# Fitting an antibody to a bacterial S4 domain

The antibody in this study covers a mixed surface of helix, strand and loop on a bacterial RNA-binding S4 domain-containing protein. The surface includes a hydrophobic patch, a few acidic side chains, several lysines, an arginine and some exposed glycines. Every structure and every change in binding described here is predicted by computation, not measured.

The target sequence is: MQFKLDGEEFITLQSLLKVAGLSDTGGGAKVAITGGEVKVDGEVELRRGKKIRAGQKVSFAGEEIEVLA

The starting antibody Fv is: VH: EVQLVESGAEVKKPGSSVKVSCKASGGSFRFSVFSWVRQAPGQGLEWMGGIAPLFGEINYAQKFQGRVTITADRSTSTVYMELSGLRSEDTAVYYCARDSLNIEDNDKMLWGRGTLVTVSS VL: QSVLTQPPSASGTPGQRVTISCSGSSSNMGGYDVYWYQQLPGTAPKLLIYRADKRPSGVPDRFSGSKSGTSASLAISGLRSEDEADYYCATADYDDADEVFGGGTKLTVL

Here is the predicted structure of the unmutated complex.
């Protein structure tokens, strides 16, 4: 699945998981991230405020999000 | 650099409606969360509802469900709160507040100066 | 319908340290971010502490916050007369456009 930044420089990891439908709530996304269940460009990311930019890929729960410009 | 400008004070009759506007300048409107919070004279802060445009999400406090409508207009960077069926106990200052979805943003939760709505019989 | 409990008042003398408590439940505080707002008489609220213990630019370091489980605390050291204000705790997940306020604490500086 894909998310377009559409003029924004980045989106936080927590918001990306919610907007992509991989978490119903921001709090659920926070728990998944701080619990080590989320990878950014293949590496575990623990920071819910991690800035995700165009060209990056995020994986969680068997799904992948590609962030586009 | 984010600024919030609310519409001016209003005097309303019981049973009528009021619609307060909050224009946000600066920052990202799409990556914002806006809240409407009121404060009756001598009382505490009371959350009425909020809107998160990125998610298409609007939530209302149970107390106001059915009387409050919150909307956003991305083209003018303005959020609105409309409260219907006004009573004297709705006399309050109505604040808009904005936060960024970027947890590390320097423009943390900002409050407008408030709009006084007086409901007089 | 505040579900966060704060003492209705607190007091101290200049130079003293004062704490203001905020108690909630697992459902409204356990997984949520805690915010503190200062409201000076006749003004709009102003953010004092975000994410339990962070200060925005311009807030003196004599203001500090902490959270443990379902409780949070605001501490003010070196109390000054200009700290006389109402203080509100709140919990929020802004991705969900949802916020819960405490009832507020009126701080008097004697």
């Amino acid at each position: 699945m894909q998310f377009k930044l559409d003029g924004e420089e980045f989106i936080t990891l927590q918001s990306l998981l919610k907007v992509a439908g991989l978490s119903d709530t921001g709090g659920g996304a926070k728990v998944a991230i701080t619990g080590g269940e989320v990878k950014v460009d293949g590496e575990v990311e623990l920071r819910r405020g991690k800035k995700i930019r165009a060209g990056q890929k995020v994986s969680f729960a068997g799904e992948e999000i590609e962030v586009l410009a | 650099e984010v600024q919030l400008v609310e519409s001016g004070a209003e005097v309303k009759k019981p049973g009528s409606s009021v619609k307060v506007s909050c224009k946000a300048s600066g920052g990202s409107f799409r990556f914002s969360v806006f809240s409407w919070v009121r404060q009756a004279p001598g009382q505490g802060l009371e959350w009425m509802g909020g809107i998160a445009p990125l998610f298409g999400e609007i939530n209302y406090a149970q107390k106001f469900q059915g009387r409050v409508t919150i909307t956003a207009d991305r083209s003018t960077s303005t959020v609105y709160m409309e409260l219907s069926g006004l009573r004297s106990e709705d006399t309050a200052v109505y604040y808009c507040a904005r936060d960024s979805l970027n947890i590390e943003d320097n423009d943390k939760m900002l409050w407008g100066r408030g709009t006084l709505v007086t409901v007089s019989s | 319908q505040s579900v966060l409990t704060q003492p209705p008042s607190a007091s101290g003398t200049p130079g003293q340290r004062v704490t203001i408590s905020c108690s909630g439940s697992s459902s409204n505080m356990g997984g949520y971010d805690v915010y503190w707002y200062q409201q000076l008489p006749g003004t709009a609220p102003k953010l004092l502490i975000y994410r339990a213990d962070k200060r925005p630019s311009g807030v003196p370091d004599r203001f500090s916050g902490s959270k443990s489980g379902t409780s949070a605390s605001l501490a003010i050291s070196g109390l000054r007369s200009e700290d006389e204000a109402d203080y509100y705790c709140a919990t929020a997940d802004y991705d969900d456009a949802d916020e819960v306020f405490g009832g507020g604490t009126k701080l008097t500086v004697l």

Residues are numbered sequentially along each chain, without an antibody numbering scheme. Each mutant is built from and compared with the reference, the best design up to that point.

## 1. What does light-chain D96->E do?

It is predicted to diminish binding sharply. In the reference, this CDR-L3 aspartate forms a salt bridge with target K18, rests against T25 and hydrogen-bonds to the backbone of G26. With glutamate, the complex has no reliable modelled arrangement. The charge is unchanged, so the extra methylene may put the carboxylate where it cannot serve both the lysine and the backbone.

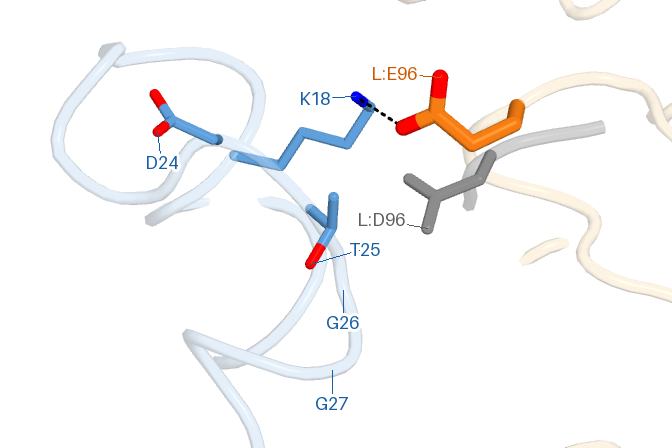
Light-chain D96->E near target K18, T25 and G26, with the old side chain gray, the new one orange and target residues blue. In every panel, a dashed line is a polar contact in that particular model; the description keeps to bonds found in a majority of the models.

## 2. How does heavy-chain F55->W fare?

This mutant scores far below the reference. F55, in CDR-H2, lies against S15, K18 and V19 on a target helix, and the tryptophan version cannot be placed with confidence. Tryptophan is also aromatic, but its larger ring system may not fit the space that suits phenylalanine.

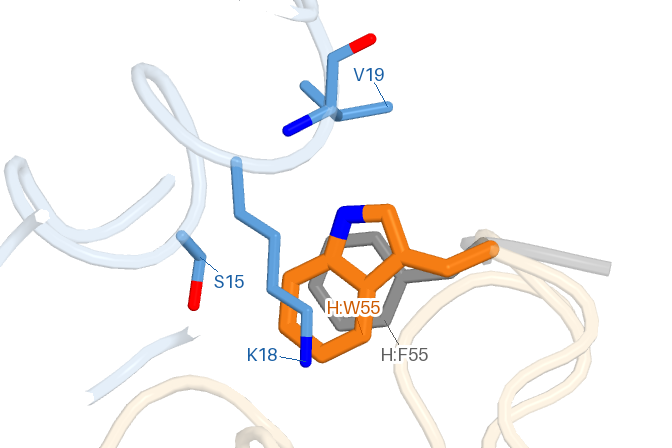
Heavy-chain F55->W beside target S15, K18 and V19.

## 3. What follows from heavy-chain R30->A?

The modelled interaction gets much weaker. R30, in CDR-H1, makes a hydrogen bond to the backbone of target L5, and with alanine the docking becomes uncertain. A methyl group has neither arginine's reach nor its hydrogen-bond donors, which suggests that this link helps hold the antibody in place.

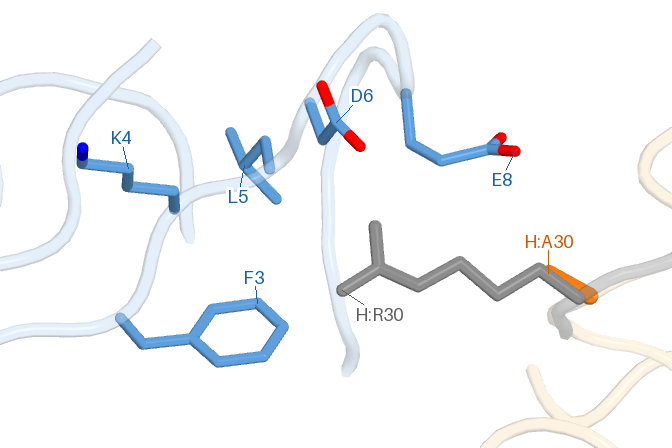
Heavy-chain R30->A by the target segment from F3 to D6, and E8.

## 4. What happens with heavy-chain R30->Q and F31->Y together?

The double mutant is a much poorer predicted binder. It alters both the arginine that bonds to target L5 and the phenylalanine that sits against E8 and I11, and no dependable complex emerges. Glutamine is shorter than arginine and uncharged, while tyrosine adds a polar hydroxyl to the ring. Either substitution could be responsible.

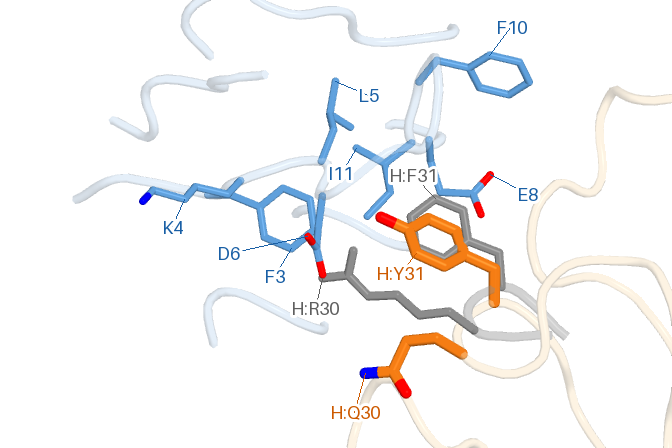
Heavy-chain R30->Q and F31->Y near target L5, E8, F10 and I11.

## 5. What is the effect of heavy-chain N102->D?

It is predicted to boost binding, and the mutant becomes the reference. The CDR-H3 asparagine rests on target F10. Aspartate keeps that contact and adds a salt bridge with target K51. The two side chains have nearly the same shape, so the likely benefit is a complementary charge gained without disturbing the fit.

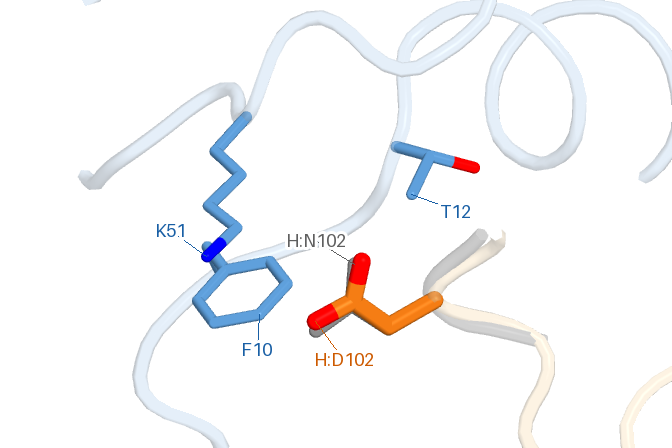
Heavy-chain N102->D with target F10, T12 and K51.

## 6. Where does heavy-chain S28->K lead?

Predicted binding falls steeply. The CDR-H1 serine hydrogen-bonds to target E8, and the lysine mutant has no trustworthy docking. Lysine could pair with glutamate in principle, but it may be too long for a gap that a small hydroxyl already spans.

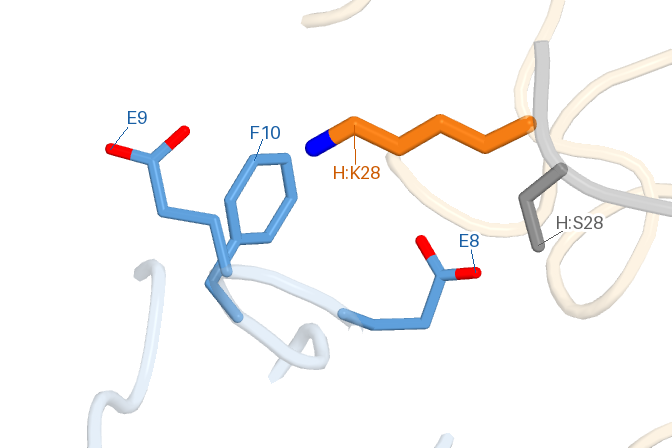
Heavy-chain S28->K near target E8, E9 and F10.

## 7. How does heavy-chain F55->V compare?

It scores far below the reference. The phenyl ring that covers target S15, K18 and V19 gives way to a short, branched side chain, and the antibody's position becomes unclear. Valine probably covers too little of the helix. Together with the tryptophan result, this suggests a site that selects for size and shape as well as hydrophobicity.

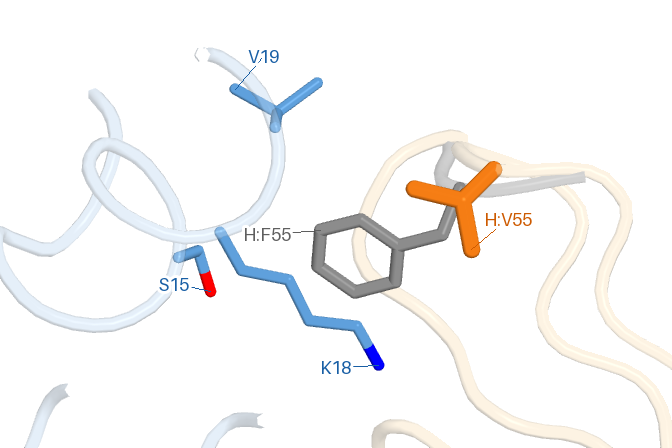
Heavy-chain F55->V, laid onto the earlier design's pose, beside target S15, K18 and V19.

## 8. What comes of heavy-chain D102->N with light-chain D96->L?

The modelled interaction weakens greatly. Heavy-chain N102 touches target F10 and T12 but has no salt bridge to K51. Light-chain L96 only grazes K18, losing the aspartate's salt bridge and its contacts with T25 and G26. Nearby, the hydrogen bonds from light-chain D93 to the target G27 backbone and from light-chain D95 to target S15 also disappear.

The heavy-chain substitution undoes the gain of mutant 5, so leucine cannot take all the blame. Still, the wider losses suggest that D96 helps position CDR-L3.

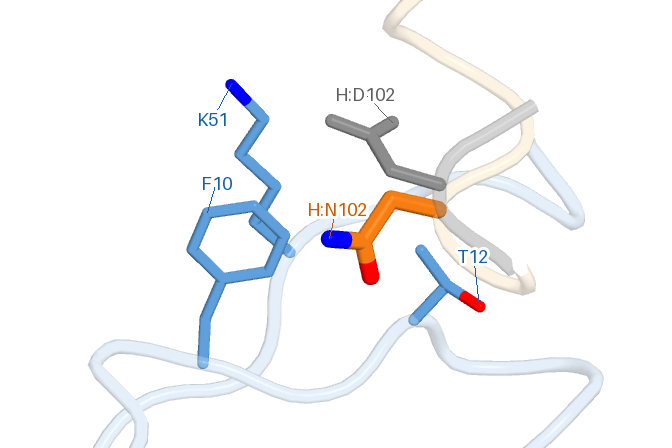
Heavy-chain D102->N with target F10, T12 and K51.

## 9. What does heavy-chain L101->M change?

The mutant is a far poorer predicted binder, with no well-defined complex. This CDR-H3 leucine only brushes target T12 and S15, so its contacts do not explain so large an effect. Its branched shape may support the loop in a way that flexible methionine does not.

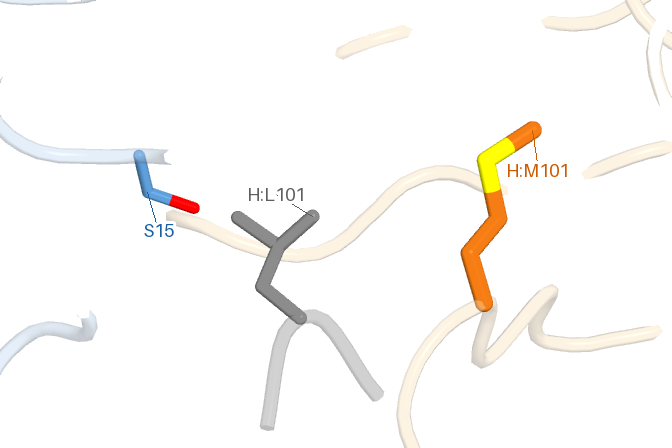
Heavy-chain L101->M, laid onto the earlier design's pose, near target S15.

## 10. How does light-chain D96->H turn out?

It is predicted to diminish binding. Histidine makes no consistent contact where aspartate engages target K18, T25 and G26, and light-chain D95 loses its hydrogen bonds to target S15 and K18. New contacts, from heavy-chain D102 to target T12 and from heavy-chain E104 to target G49, do not compensate. Taken with glutamate and leucine, histidine suggests that position 96 needs both a negative charge and a short reach.

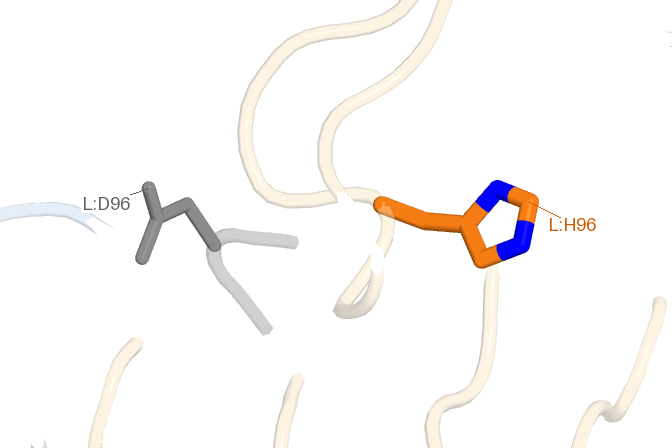
Light-chain D96->H, with the old binder laid onto the new pose and no target residue close enough to draw.

## 11. What do light-chain D95->I and D98->R do together?

The modelled interaction gets stronger, and both substitutions pass into the reference. D95 hydrogen-bonds to target S15 and has a backbone hydrogen bond with K18. Isoleucine gives up the first, keeps the second and nestles against Q14, K18 and G26. Position 98 has no lasting target contact as either residue.

The added packing is a plausible cause, but the pair also removes two negative charges from CDR-L3 and adds a positive one. Neither substitution is tested alone, so the credit cannot be divided.

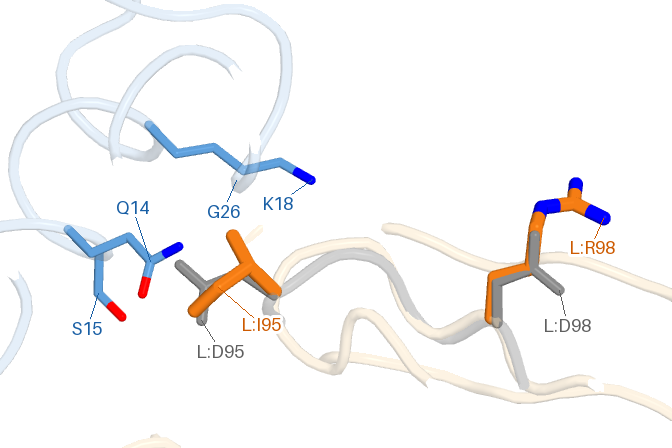
Light-chain D95->I and D98->R, with target Q14, S15, K18 and G26.

## 12. What results from heavy-chain F31->Y with light-chain D93->W?

This pair scores far below the reference. Heavy-chain Y31 stays against target E8 and gains a hydrogen bond to the F10 backbone, but loses the packing on I11. Light-chain W93 drops the aspartate's hydrogen bond to the target G27 backbone and finds no stable contact instead. Heavy-chain L54 also leaves target F3. The bulkier side chains may shift the antibody off its hydrophobic contacts, though their separate shares are unknown.

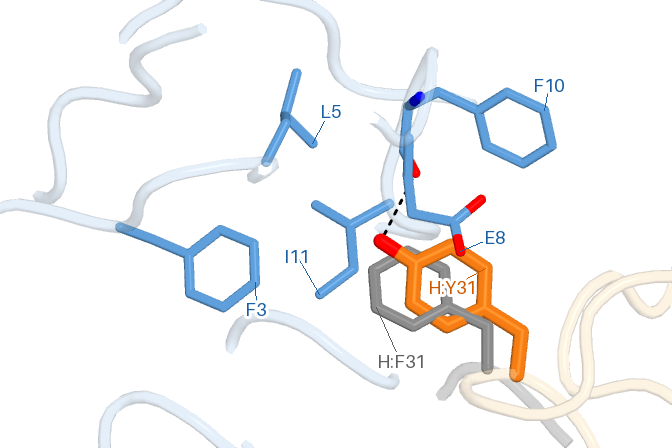
Heavy-chain F31->Y among target F3, L5, E8, F10 and I11.

## 13. What happens with light-chain D93->P?

It is predicted to boost binding greatly, and this mutant is the new reference. Proline makes no persistent target contact, so the hydrogen bond to G27 goes, as does the backbone bond between light-chain I95 and target K18. The gains lie elsewhere. Light-chain Y94 settles onto target G26, heavy-chain E104 forms a salt bridge with target K51, and heavy-chain framework residue R74 forms another with target D6.

Proline restricts the backbone, and it may favor a CDR-L3 shape that seats the whole antibody better. The tryptophan of mutant 12 also removes the G27 bond, so that loss alone is unlikely to be the benefit.

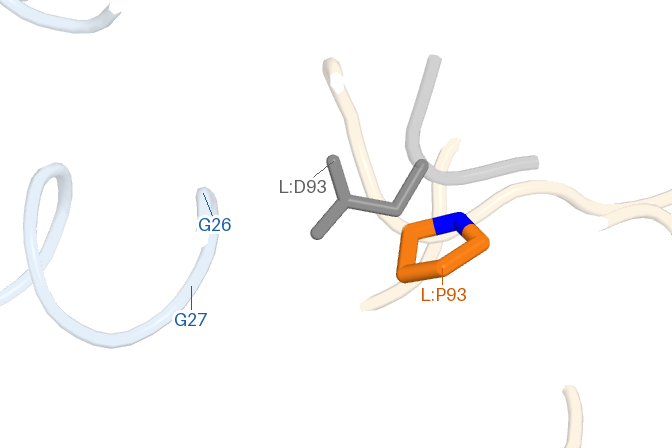
Light-chain D93->P near target G26 and G27.

## 14. How does heavy-chain R30->D fare?

The modelled interaction becomes far weaker. In the current reference, R30 hydrogen-bonds to the backbone of both target K4 and L5. With aspartate, no convincing binding geometry remains. A short acid cannot replace arginine's donors, and it may be repelled by target D6 and E8. All three replacements tried here are shorter and lack the positive charge, so either property could matter.

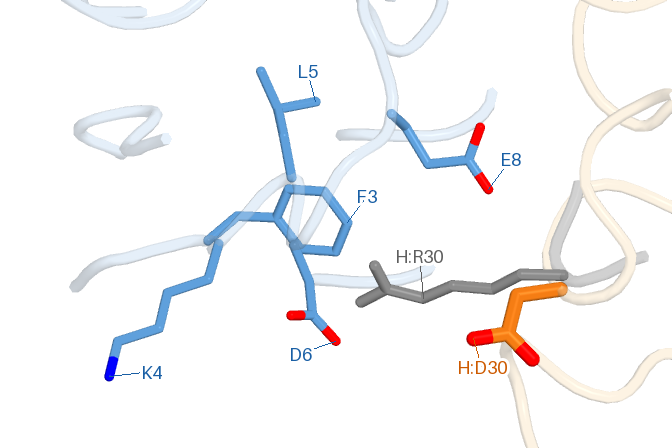
Heavy-chain R30->D, laid onto the earlier design's pose, near target K4, L5, D6 and E8.

## 15. What does heavy-chain F31->Y do by itself?

It gives a poorer predicted binder. Phenylalanine lies against target F3, E8 and I11. Tyrosine keeps E8 and I11, adds packing on F10 and a hydrogen bond to its backbone, but loses F3. Accommodating the hydroxyl may pull the ring away from a more valuable hydrophobic contact. This substitution may therefore contribute to the losses in mutants 4 and 12, although their backgrounds differ.

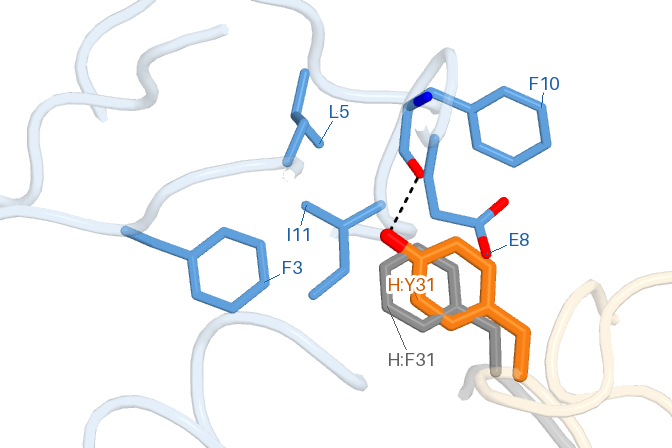
Heavy-chain F31->Y with target F3, L5, E8, F10 and I11.

## What does this target want from a binder?

The best design overall is mutant 13, which carries heavy-chain N102->D and light-chain D93->P, D95->I and D98->R. It scores far above the starting antibody, and its interface is predicted with confidence.

Its sequence is: VH: EVQLVESGAEVKKPGSSVKVSCKASGGSFRFSVFSWVRQAPGQGLEWMGGIAPLFGEINYAQKFQGRVTITADRSTSTVYMELSGLRSEDTAVYYCARDSLDIEDNDKMLWGRGTLVTVSS VL: QSVLTQPPSASGTPGQRVTISCSGSSSNMGGYDVYWYQQLPGTAPKLLIYRADKRPSGVPDRFSGSKSGTSASLAISGLRSEDEADYYCATAPYIDAREVFGGGTKLTVL

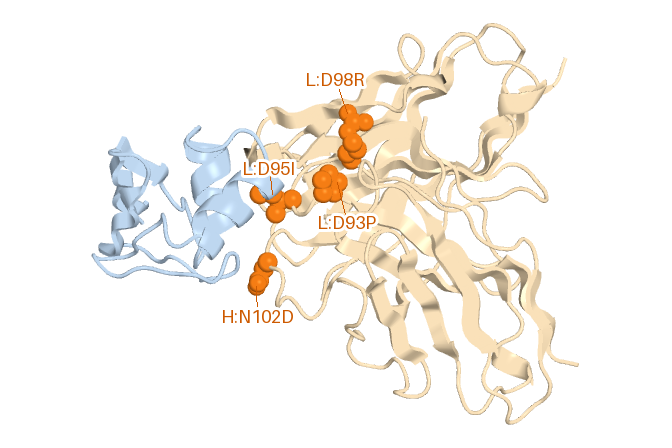
The final complex, with the target pale blue, the binder pale orange and the side chains that differ from the start as orange spheres.

On the heavy chain, the predictions favor phenylalanine at 31, against target F3, E8 and I11, and at 55, against S15, K18 and V19. They also favor small, polar S28 at target E8, long R30 at the K4 and L5 backbone, and leucine at 101. Heavy-chain L54 and I103 add packing but are never varied.

The target's basic residues are best met with well-placed acids: light-chain D96 at K18 and heavy-chain D102 at K51. Untested salt bridges join heavy-chain E57 to K18, heavy-chain E104 to K51, light-chain D33 to R48 and heavy-chain R74 to D6. Light-chain R51 remains near the like-charged target R48, at an unknown cost.

In CDR-L3, the predictions favor proline at 93 and the pairing of I95 with R98. In that setting, light-chain Y94 lies against target G26, G27, K30 and R48 and hydrogen-bonds to K30.

The changes they disfavor include lysine at heavy-chain 28, shorter side chains at heavy-chain 30, and a larger or smaller one at heavy-chain 55. Even light-chain D96->E and heavy-chain F31->Y and L101->M lower predicted binding, so chemical similarity is no guarantee of a fit on this surface.